# Minibinder edits against a Bacillales cyclic-phosphate processing Receiver domain-containing protein

Target sequence: MIHLYLDDYRRCPKGFKLARNADECLMALQLEEVDILSLDYDLGPSGVTGRDVVTQMINQGLFPREVYLHTSSMCGKKEMYELLYQHKPEYMILHNGPMPAKVAERIAEEYEGV

Starting minibinder: QDLDNLSYREYRRLMAILLRLFIALKKIGGKEAEELIEKIKKIYRRLAGVYMTNEGVEKHAEEYREIMKELYTEEQYEEYYERKRREYQ

Predicted complex (target, then binder):
Amino acid sequence: MIHLYLDDYRRCPKGFKLARNADECLMALQLEEVDILSLDYDLGPSGVTGRDVVTQMINQGLFPREVYLHTSSMCGKKEMYELLYQHKPEYMILHNGPMPAKVAERIAEEYEGV
Amino acid sequence: QDLDNLSYREYRRLMAILLRLFIALKKIGGKEAEELIEKIKKIYRRLAGVYMTNEGVEKHAEEYREIMKELYTEEQYEEYYERKRREYQ
């Protein structure tokens, strides 16, 4: 089980795997059990976005246990949230914003202690 | 095997190959396909542990930028990441 951070620019929090692009994110979702997924919206000069990742998650049934949205794009956040809310399984916890500091700190402590 | 020392281009190519094999084996199914899938997952996890990390991204940052600039003009690349940098300050 892993925690996954999709971002083409920033560093990931401790205890996370870093997906630099949509392909890495979707590959991780297919090949691993993902606990927390945190999504950005803008994923490069090509115009690929987190919405494209969400669309593929829905089409392929790739849902982690818990999702955060850490984008500064208000429109992108709304699009991803609405799509996920409409199609997610009941077990998946969906947040309309980034991880709180306490959650990131807990995961960092678990990573260092393990 | 020296999976820890691939260039970023080699890493990207290997990951793409693994994904194509995984998809094909899922379609084939059966005990032998499932065994190969488990081997693919082990190789994937090793690669992800090295390359899908802050350290791996930073180690290969120059090669990543070279690849992206082959796909886009220098101006397109710089405009995008300058905007992104401002958004996160």
């Amino acid at each position: 089980m892993i925690h996954l951070y999709l971002d083409d620019y920033r560093r990931c929090p401790k205890g996370f795997k870093l997906a630099r692009n949509a392909d890495e994110c979707l590959m991780a979702l297919q090949l691993e059990e993902v606990d927390i997924l945190s999504l950005d919206y803008d994923l490069g000069p090509s115009g690929v976005t987190g919405r494209d990742v969400v669309t593929q998650m829905i089409n392929q049934g790739l849902f982690p246990r818990e999702v955060y949205l850490h984008t500064s794009s208000m429109c992108g956040k709304k699009e991803m949230y609405e799509l996920l809310y409409q199609h997610k399984p009941e077990y998946m916890i969906l947040h309309n914003g980034p991880m709180p500091a306490k959650v990131a700190e807990r995961i960092a402590e678990e990573y260092e202690g393990v | 095997q020296d999976l820890d020392n691939l260039s970023y281009r080699e890493y990207r190519r290997l990951m793409a190959i693994l994904l194509r094999l995984f998809i094909a084996l899922k379609k084939i199914g059966g005990k032998e396909a499932e065994e190969l899938i488990e081997k693919i997952k082990k190789i994937y996890r090793r690669l992800a542990g090295v390359y899908m990390t802050n350290e791996g991204v930073e180690k290969h940052a120059e090669e990543y930028r070279e690849i992206m600039k082959e796909l886009y003009t220098e101006e397109q690349y710089e405009e995008y990441y300058e905007r992104k940098r401002r958004e996160y300050q």

The binder has four helices. Helices 1 and 2 cover a hydrophobic patch around target M27 and L31. The following loop meets the strand at target L18, helix 3 reaches target R11 and R20, and helix 4 faces loops carrying target D8, D40 and D42.

All structures and binding effects here are computed, not measured. Residues belong to the binder unless marked as the target's, and each mutant is built from and compared with the best design so far.

## L18->Y/E58->Y

Binder L18 grazes target M27, and E58 forms a salt bridge with target R11. Modeled together, the edits appear to leave binding unaffected. Y18 stays marginal and Y58 has no lasting contact, suggesting the bridge is dispensable. Neither edit is kept.

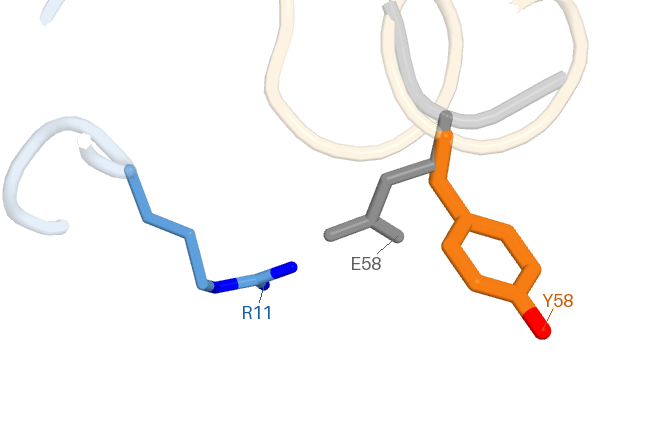
E58->Y beside target R11, with the old side chain gray, the new one orange and target residues blue. Each close-up shows one of several predicted models, with close polar atoms joined by dashes; only those that persist from model to model count as bonds in the text.

## R12->T/V57->N

R12 brushes target N21, while V57 in helix 3 rests against target L18 and R20. The predicted grip tightens, and both edits carry forward. T12 makes no steady contact; N57 keeps the packing and adds a hydrogen bond to target R20. An amide suits an arginine neighbor, but either edit could be responsible.

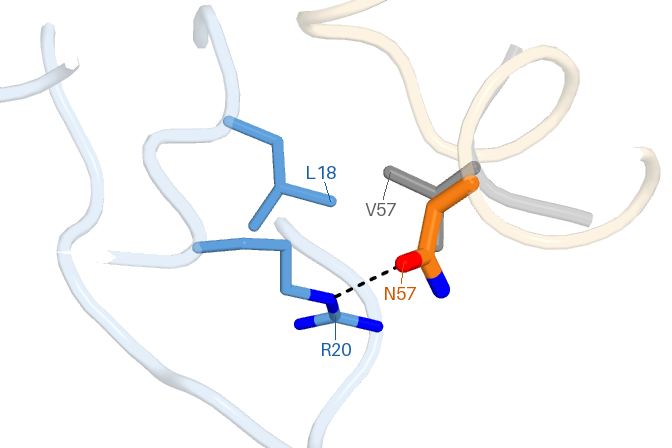
V57->N with target L18 and R20.

## Y8->N

Y8 in helix 1 only skims target N21. Asparagine is predicted to strongly disfavor complex formation and is dropped. N8 has no stable partner, Y11 loses its packing against target E24, and Y44 lets go of target E32. The faint original contact does not explain so large an effect.

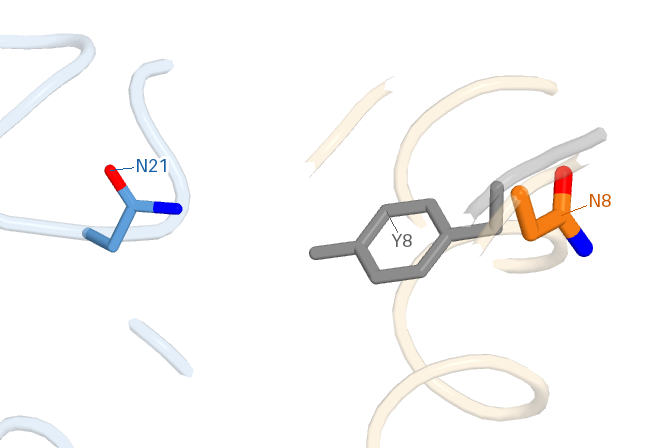
Y8->N near target N21.

## M52->W

Loop residue M52 nestles among target K17, L18, A19 and E24, pairing backbones with target L18. The computed effect of tryptophan is highly detrimental. W52 reaches target I2, K17 and A28 and still hydrogen-bonds to target L18, but the backbone pairing goes, as do N54's contacts. The bulky ring probably displaces the loop, so M52 stays.

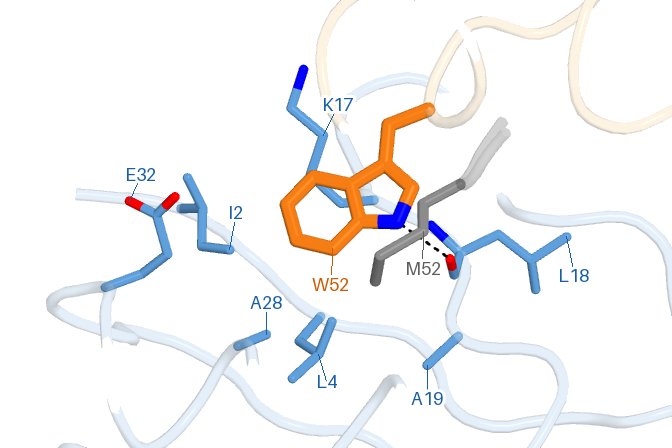
M52->W among target I2, K17, L18, A19 and A28.

## V50->K

V50 in helix 2 has no steady target contact. The mutant is predicted to be neither stronger nor weaker and is set aside. Despite a few new contacts elsewhere, K50 also finds no partner, which likely explains why the charge is tolerated.

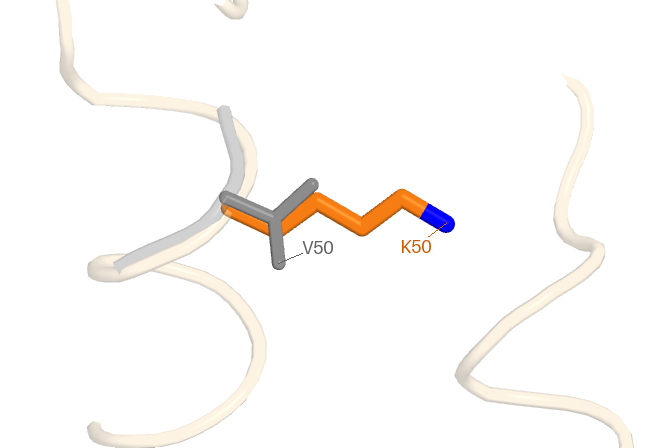
V50->K, with no target residue close enough to show.

## Y88->I

Y88 in helix 4 lies against target Y9 and R10. In the model, isoleucine seems binding-neutral. It touches the same pair, so the aromatic ring looks optional. Y88 is retained.

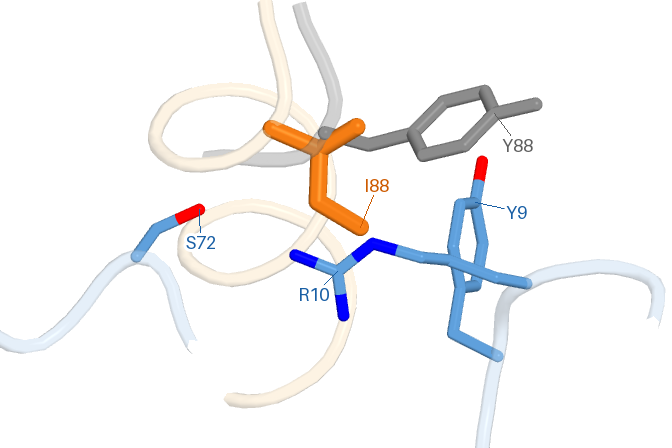
Y88->I with target Y9, R10 and S72.

## F22->V

F22 in helix 1 leans on target Q30 and L31. Modeling valine here appears to enhance binding, and the edit joins the best design so far. V22 keeps both partners, while L19 gains target L26, I23 reaches target Q60, and K26 bonds to the backbone of target Q30. A smaller side chain plausibly lets the helix settle closer.

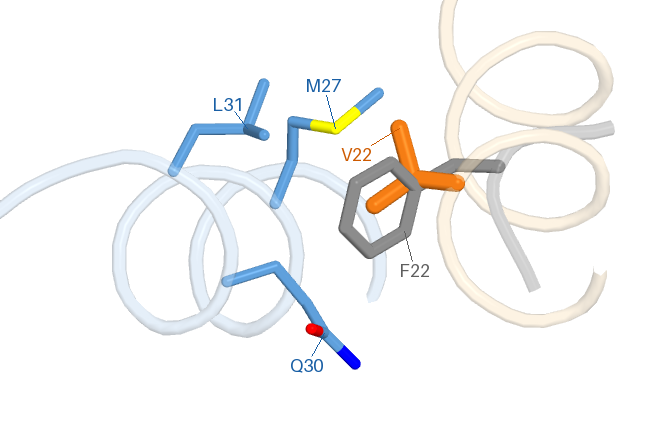
F22->V facing target M27, Q30 and L31.

## K26->A/Y72->F

K26 hydrogen-bonds to target Q30; loop residue Y72 covers target P45 and S46, bonding to the latter's backbone. The modeled grip neither tightens nor loosens. A26 loses contact and F72 retains only the packing, so these hydrogen bonds seem to add little. The pair is not kept.

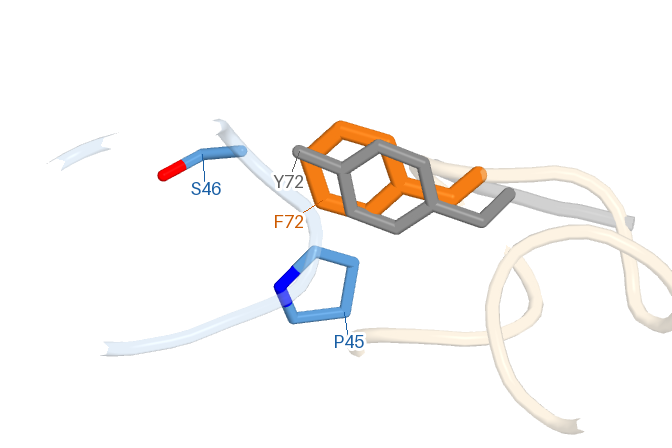
Y72->F against target P45 and S46.

## N57->V

N57 touches target L18 and hydrogen-bonds to target R20. Restoring valine is expected to leave complex formation unaffected. V57 packs against both without the bond. This hints that R12->T mattered in the earlier gain, although position 22 has changed since. N57 stays.

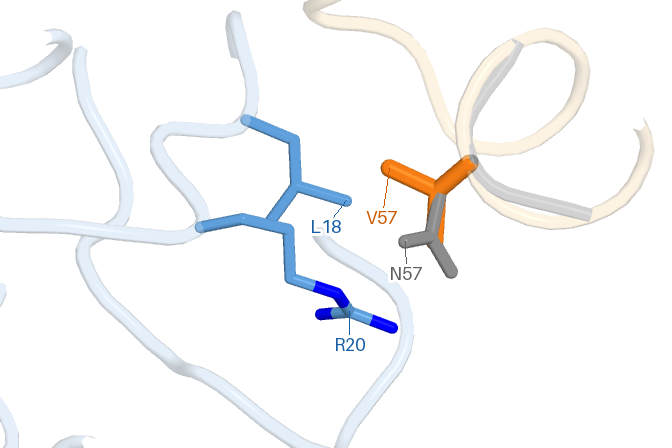
N57->V beside target L18 and R20.

## L19->M/Y72->M

L19 in helix 1 spans target D23, L26 and M27, and Y72 meets target P45 and S46. The predicted effect is neutral. M19 holds only target M27 and M72 only target P45, so these hydrophobic contacts may be enough. Neither edit carries forward.

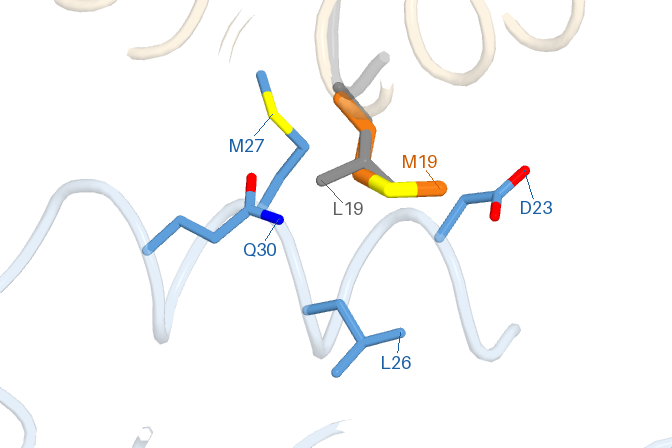
L19->M with target D23, L26, M27 and Q30.

## V22->W/R83->Y

V22 contacts target Q30 and L31, while R83 forms a salt bridge with target D42. The mutant is predicted to be much the weaker binder and is discarded. W22 keeps its partners, but I23 leaves target Q60 and K26 loses its bonds to target Q30. Y83 replaces the bridge with a hydrogen bond and packing. Bulk at 22 may prop the helix away, consistent with F22->V, though the lost charge could also matter.

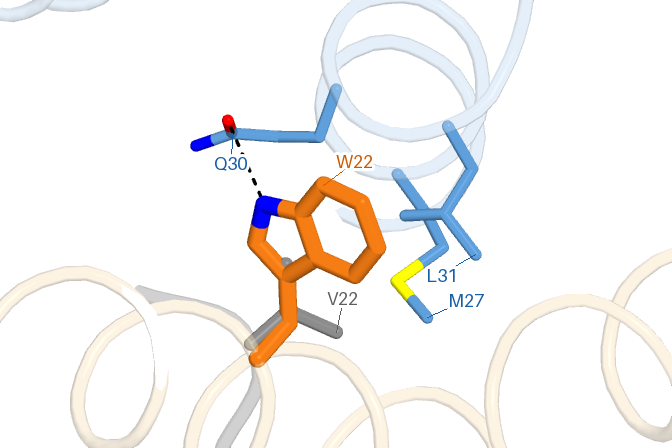
V22->W facing target M27, Q30 and L31.

## Y8->N/N54->E

Y8 skims target N21; N54 in helix 3 touches target R11 and bonds to the backbone of target C12. By prediction, the pair seems binding-neutral and is not kept. N8 lacks a partner, E54 preserves both contacts, and E58 loses its salt bridge. Since Y8->N alone fared badly, E54 or the intervening F22->V may compensate; the contacts do not show how.

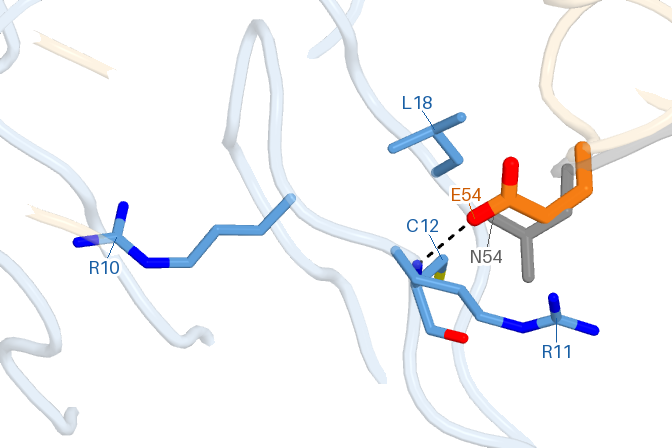
N54->E near target R10, R11, C12 and L18.

## Y80->H

Y80 in helix 4 packs against target D8, D42, G44 and P45, hydrogen-bonding to the first and to the backbones of the next two. Modeled histidine appears to impair binding. H80 still bonds to target D8 but loses both backbone bonds, probably because it lacks tyrosine's reach. Y80 stays.

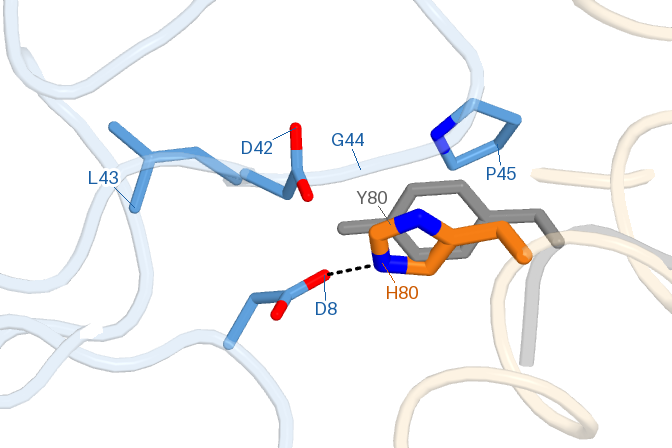
Y80->H among target D8, D42, G44 and P45.

## R85->Q

R85 in helix 4 lies along target Y9. The computed grip is unchanged. Q85 keeps that packing and adds a hydrogen bond to the same tyrosine, suggesting the charge is unnecessary. The edit is not adopted.

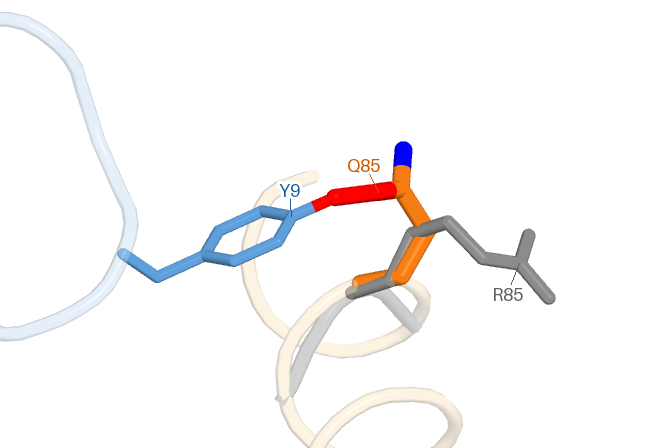
R85->Q beside target Y9.

## Y11->R/R85->M

Y11 in helix 1 packs against and hydrogen-bonds to target E24; R85 touches target Y9. The pair is predicted to strongly disfavor complex formation and is rejected. Binder R11 finds no steady partner, M85 meets target Y9 and R10, and the binder shifts, breaking M52's backbone pairing. Because position 85 tolerates glutamine, losing Y11 is the likelier cause, though it is not isolated.

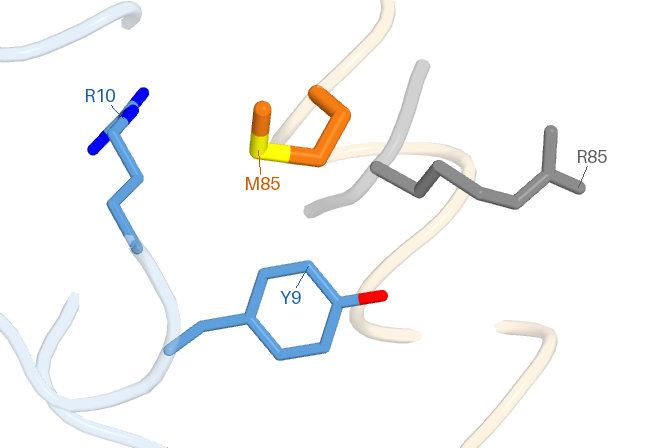
R85->M with target Y9 and R10.

## I40->W/Y88->H

I40 in helix 2 grazes target L31, while Y88 now touches target R10 and bonds to target D40. The modeled effect is neutral. W40 makes no lasting contact and H88 rests on target Y9 and R10, so both positions look peripheral. Neither edit is kept.

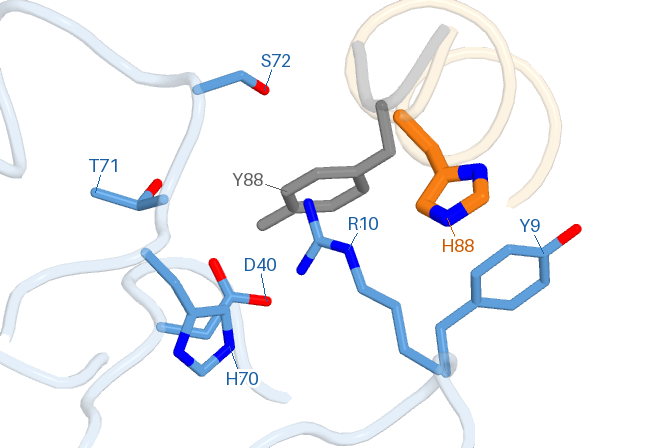
Y88->H near target Y9, R10 and D40.

## K84->H

K84 in helix 4 forms salt bridges with target D8 and D40, touches target Y9 and bonds to the backbone of target D42. The mutant is the weaker binder in the prediction. H84 merely packs against target Y9 and D42. Shorter and mostly uncharged, histidine presumably cannot satisfy this acidic cluster, so K84 stays.

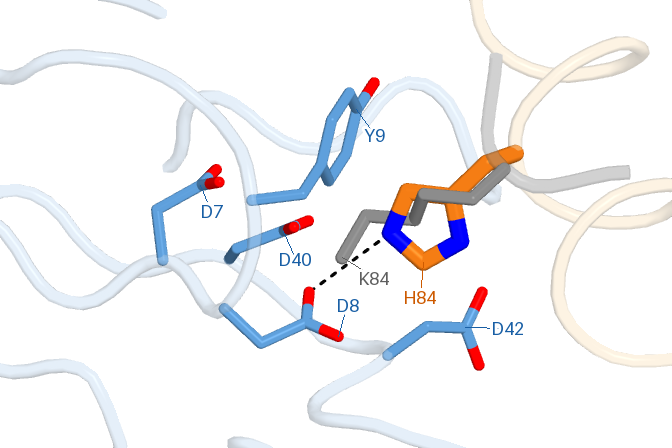
K84->H among target D8, Y9, D40 and D42.

## K41->Q/Y44->W

In helix 2, K41 touches target L31 and bonds to its backbone; Y44 covers target M27, A28, L31 and E32, hydrogen-bonding to the last. The computed result seems binding-neutral. Q41 keeps the backbone bond and W44 the packing, suggesting aromatic coverage matters more than the hydroxyl. The pair is set aside.

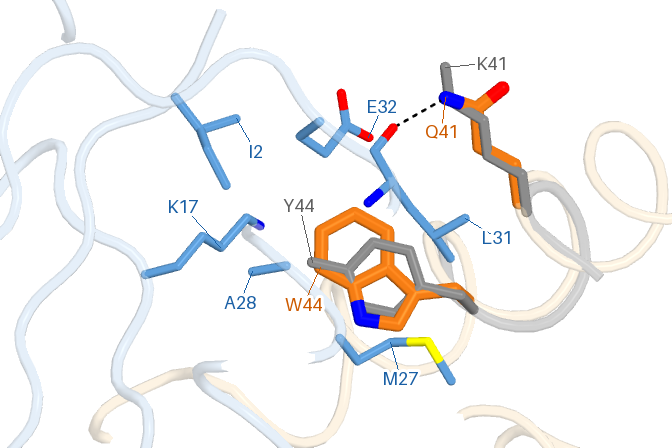
K41->Q/Y44->W with target M27, A28, L31 and E32.

## M52->I

M52 sits among target K17, L18, A19 and E24, its backbone paired with the strand. Isoleucine, as modeled, appears to impair binding and is dropped. I52 touches only target L18 and E24, and the pairing disappears. As with tryptophan, a less flexible side chain probably keeps the loop from seating.

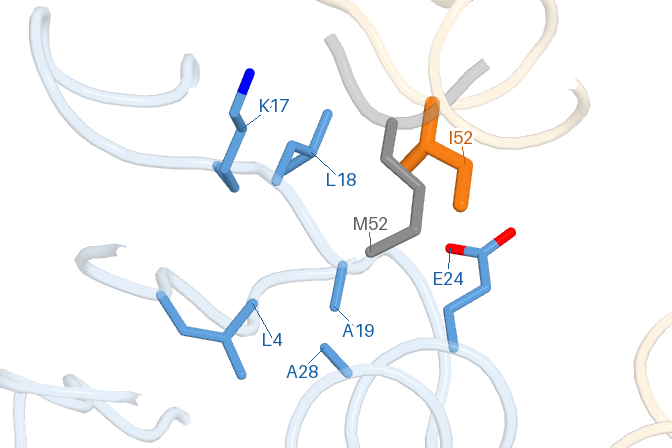
M52->I among target K17, L18, A19 and E24.

## R12->T/F22->V/V57->N and what the target wants

The best design overall carries these three edits and is predicted to bind far better than the start, with a confidently modeled interface.

Final sequence: QDLDNLSYREYTRLMAILLRLVIALKKIGGKEAEELIEKIKKIYRRLAGVYMTNEGNEKHAEEYREIMKELYTEEQYEEYYERKRREYQ

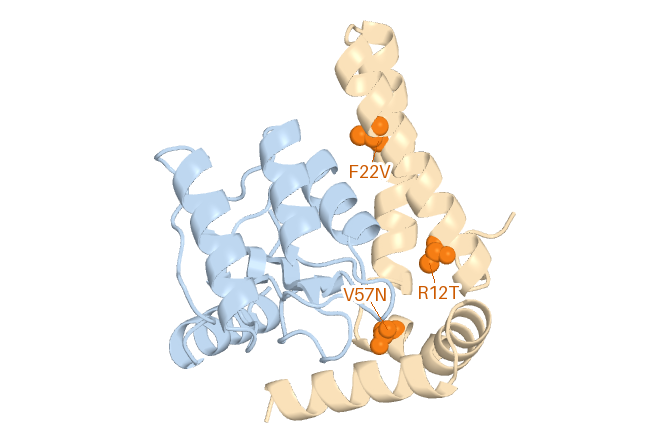
The final complex, with the target pale blue, the binder pale orange and side chains that differ from the start as orange spheres.

At the target's acidic loops, the predictions favor a long, positive side chain at binder position 84 and a tyrosine at 80 that reaches the target backbone. Histidine replaces neither. At the target strand, they favor flexible M52 with its backbone pairing intact, over bulky or branched alternatives.

Over target M27, Q30 and L31, they favor a small hydrophobic residue at 22 and accept either tyrosine or tryptophan at 44. Y11 looks worth keeping opposite target E24, though that evidence comes from a double mutant. T12 and N57 help as a pair in the model, but N57's hydrogen bond appears optional.

Positions 50, 58, 72 and 88 tolerate the substitutions tried. The predictions argue against large aromatics at 22, removing the charge at 84 and disturbing the loop at 52, and they call for caution with Y8, whose replacement is costly in one context and tolerated in another.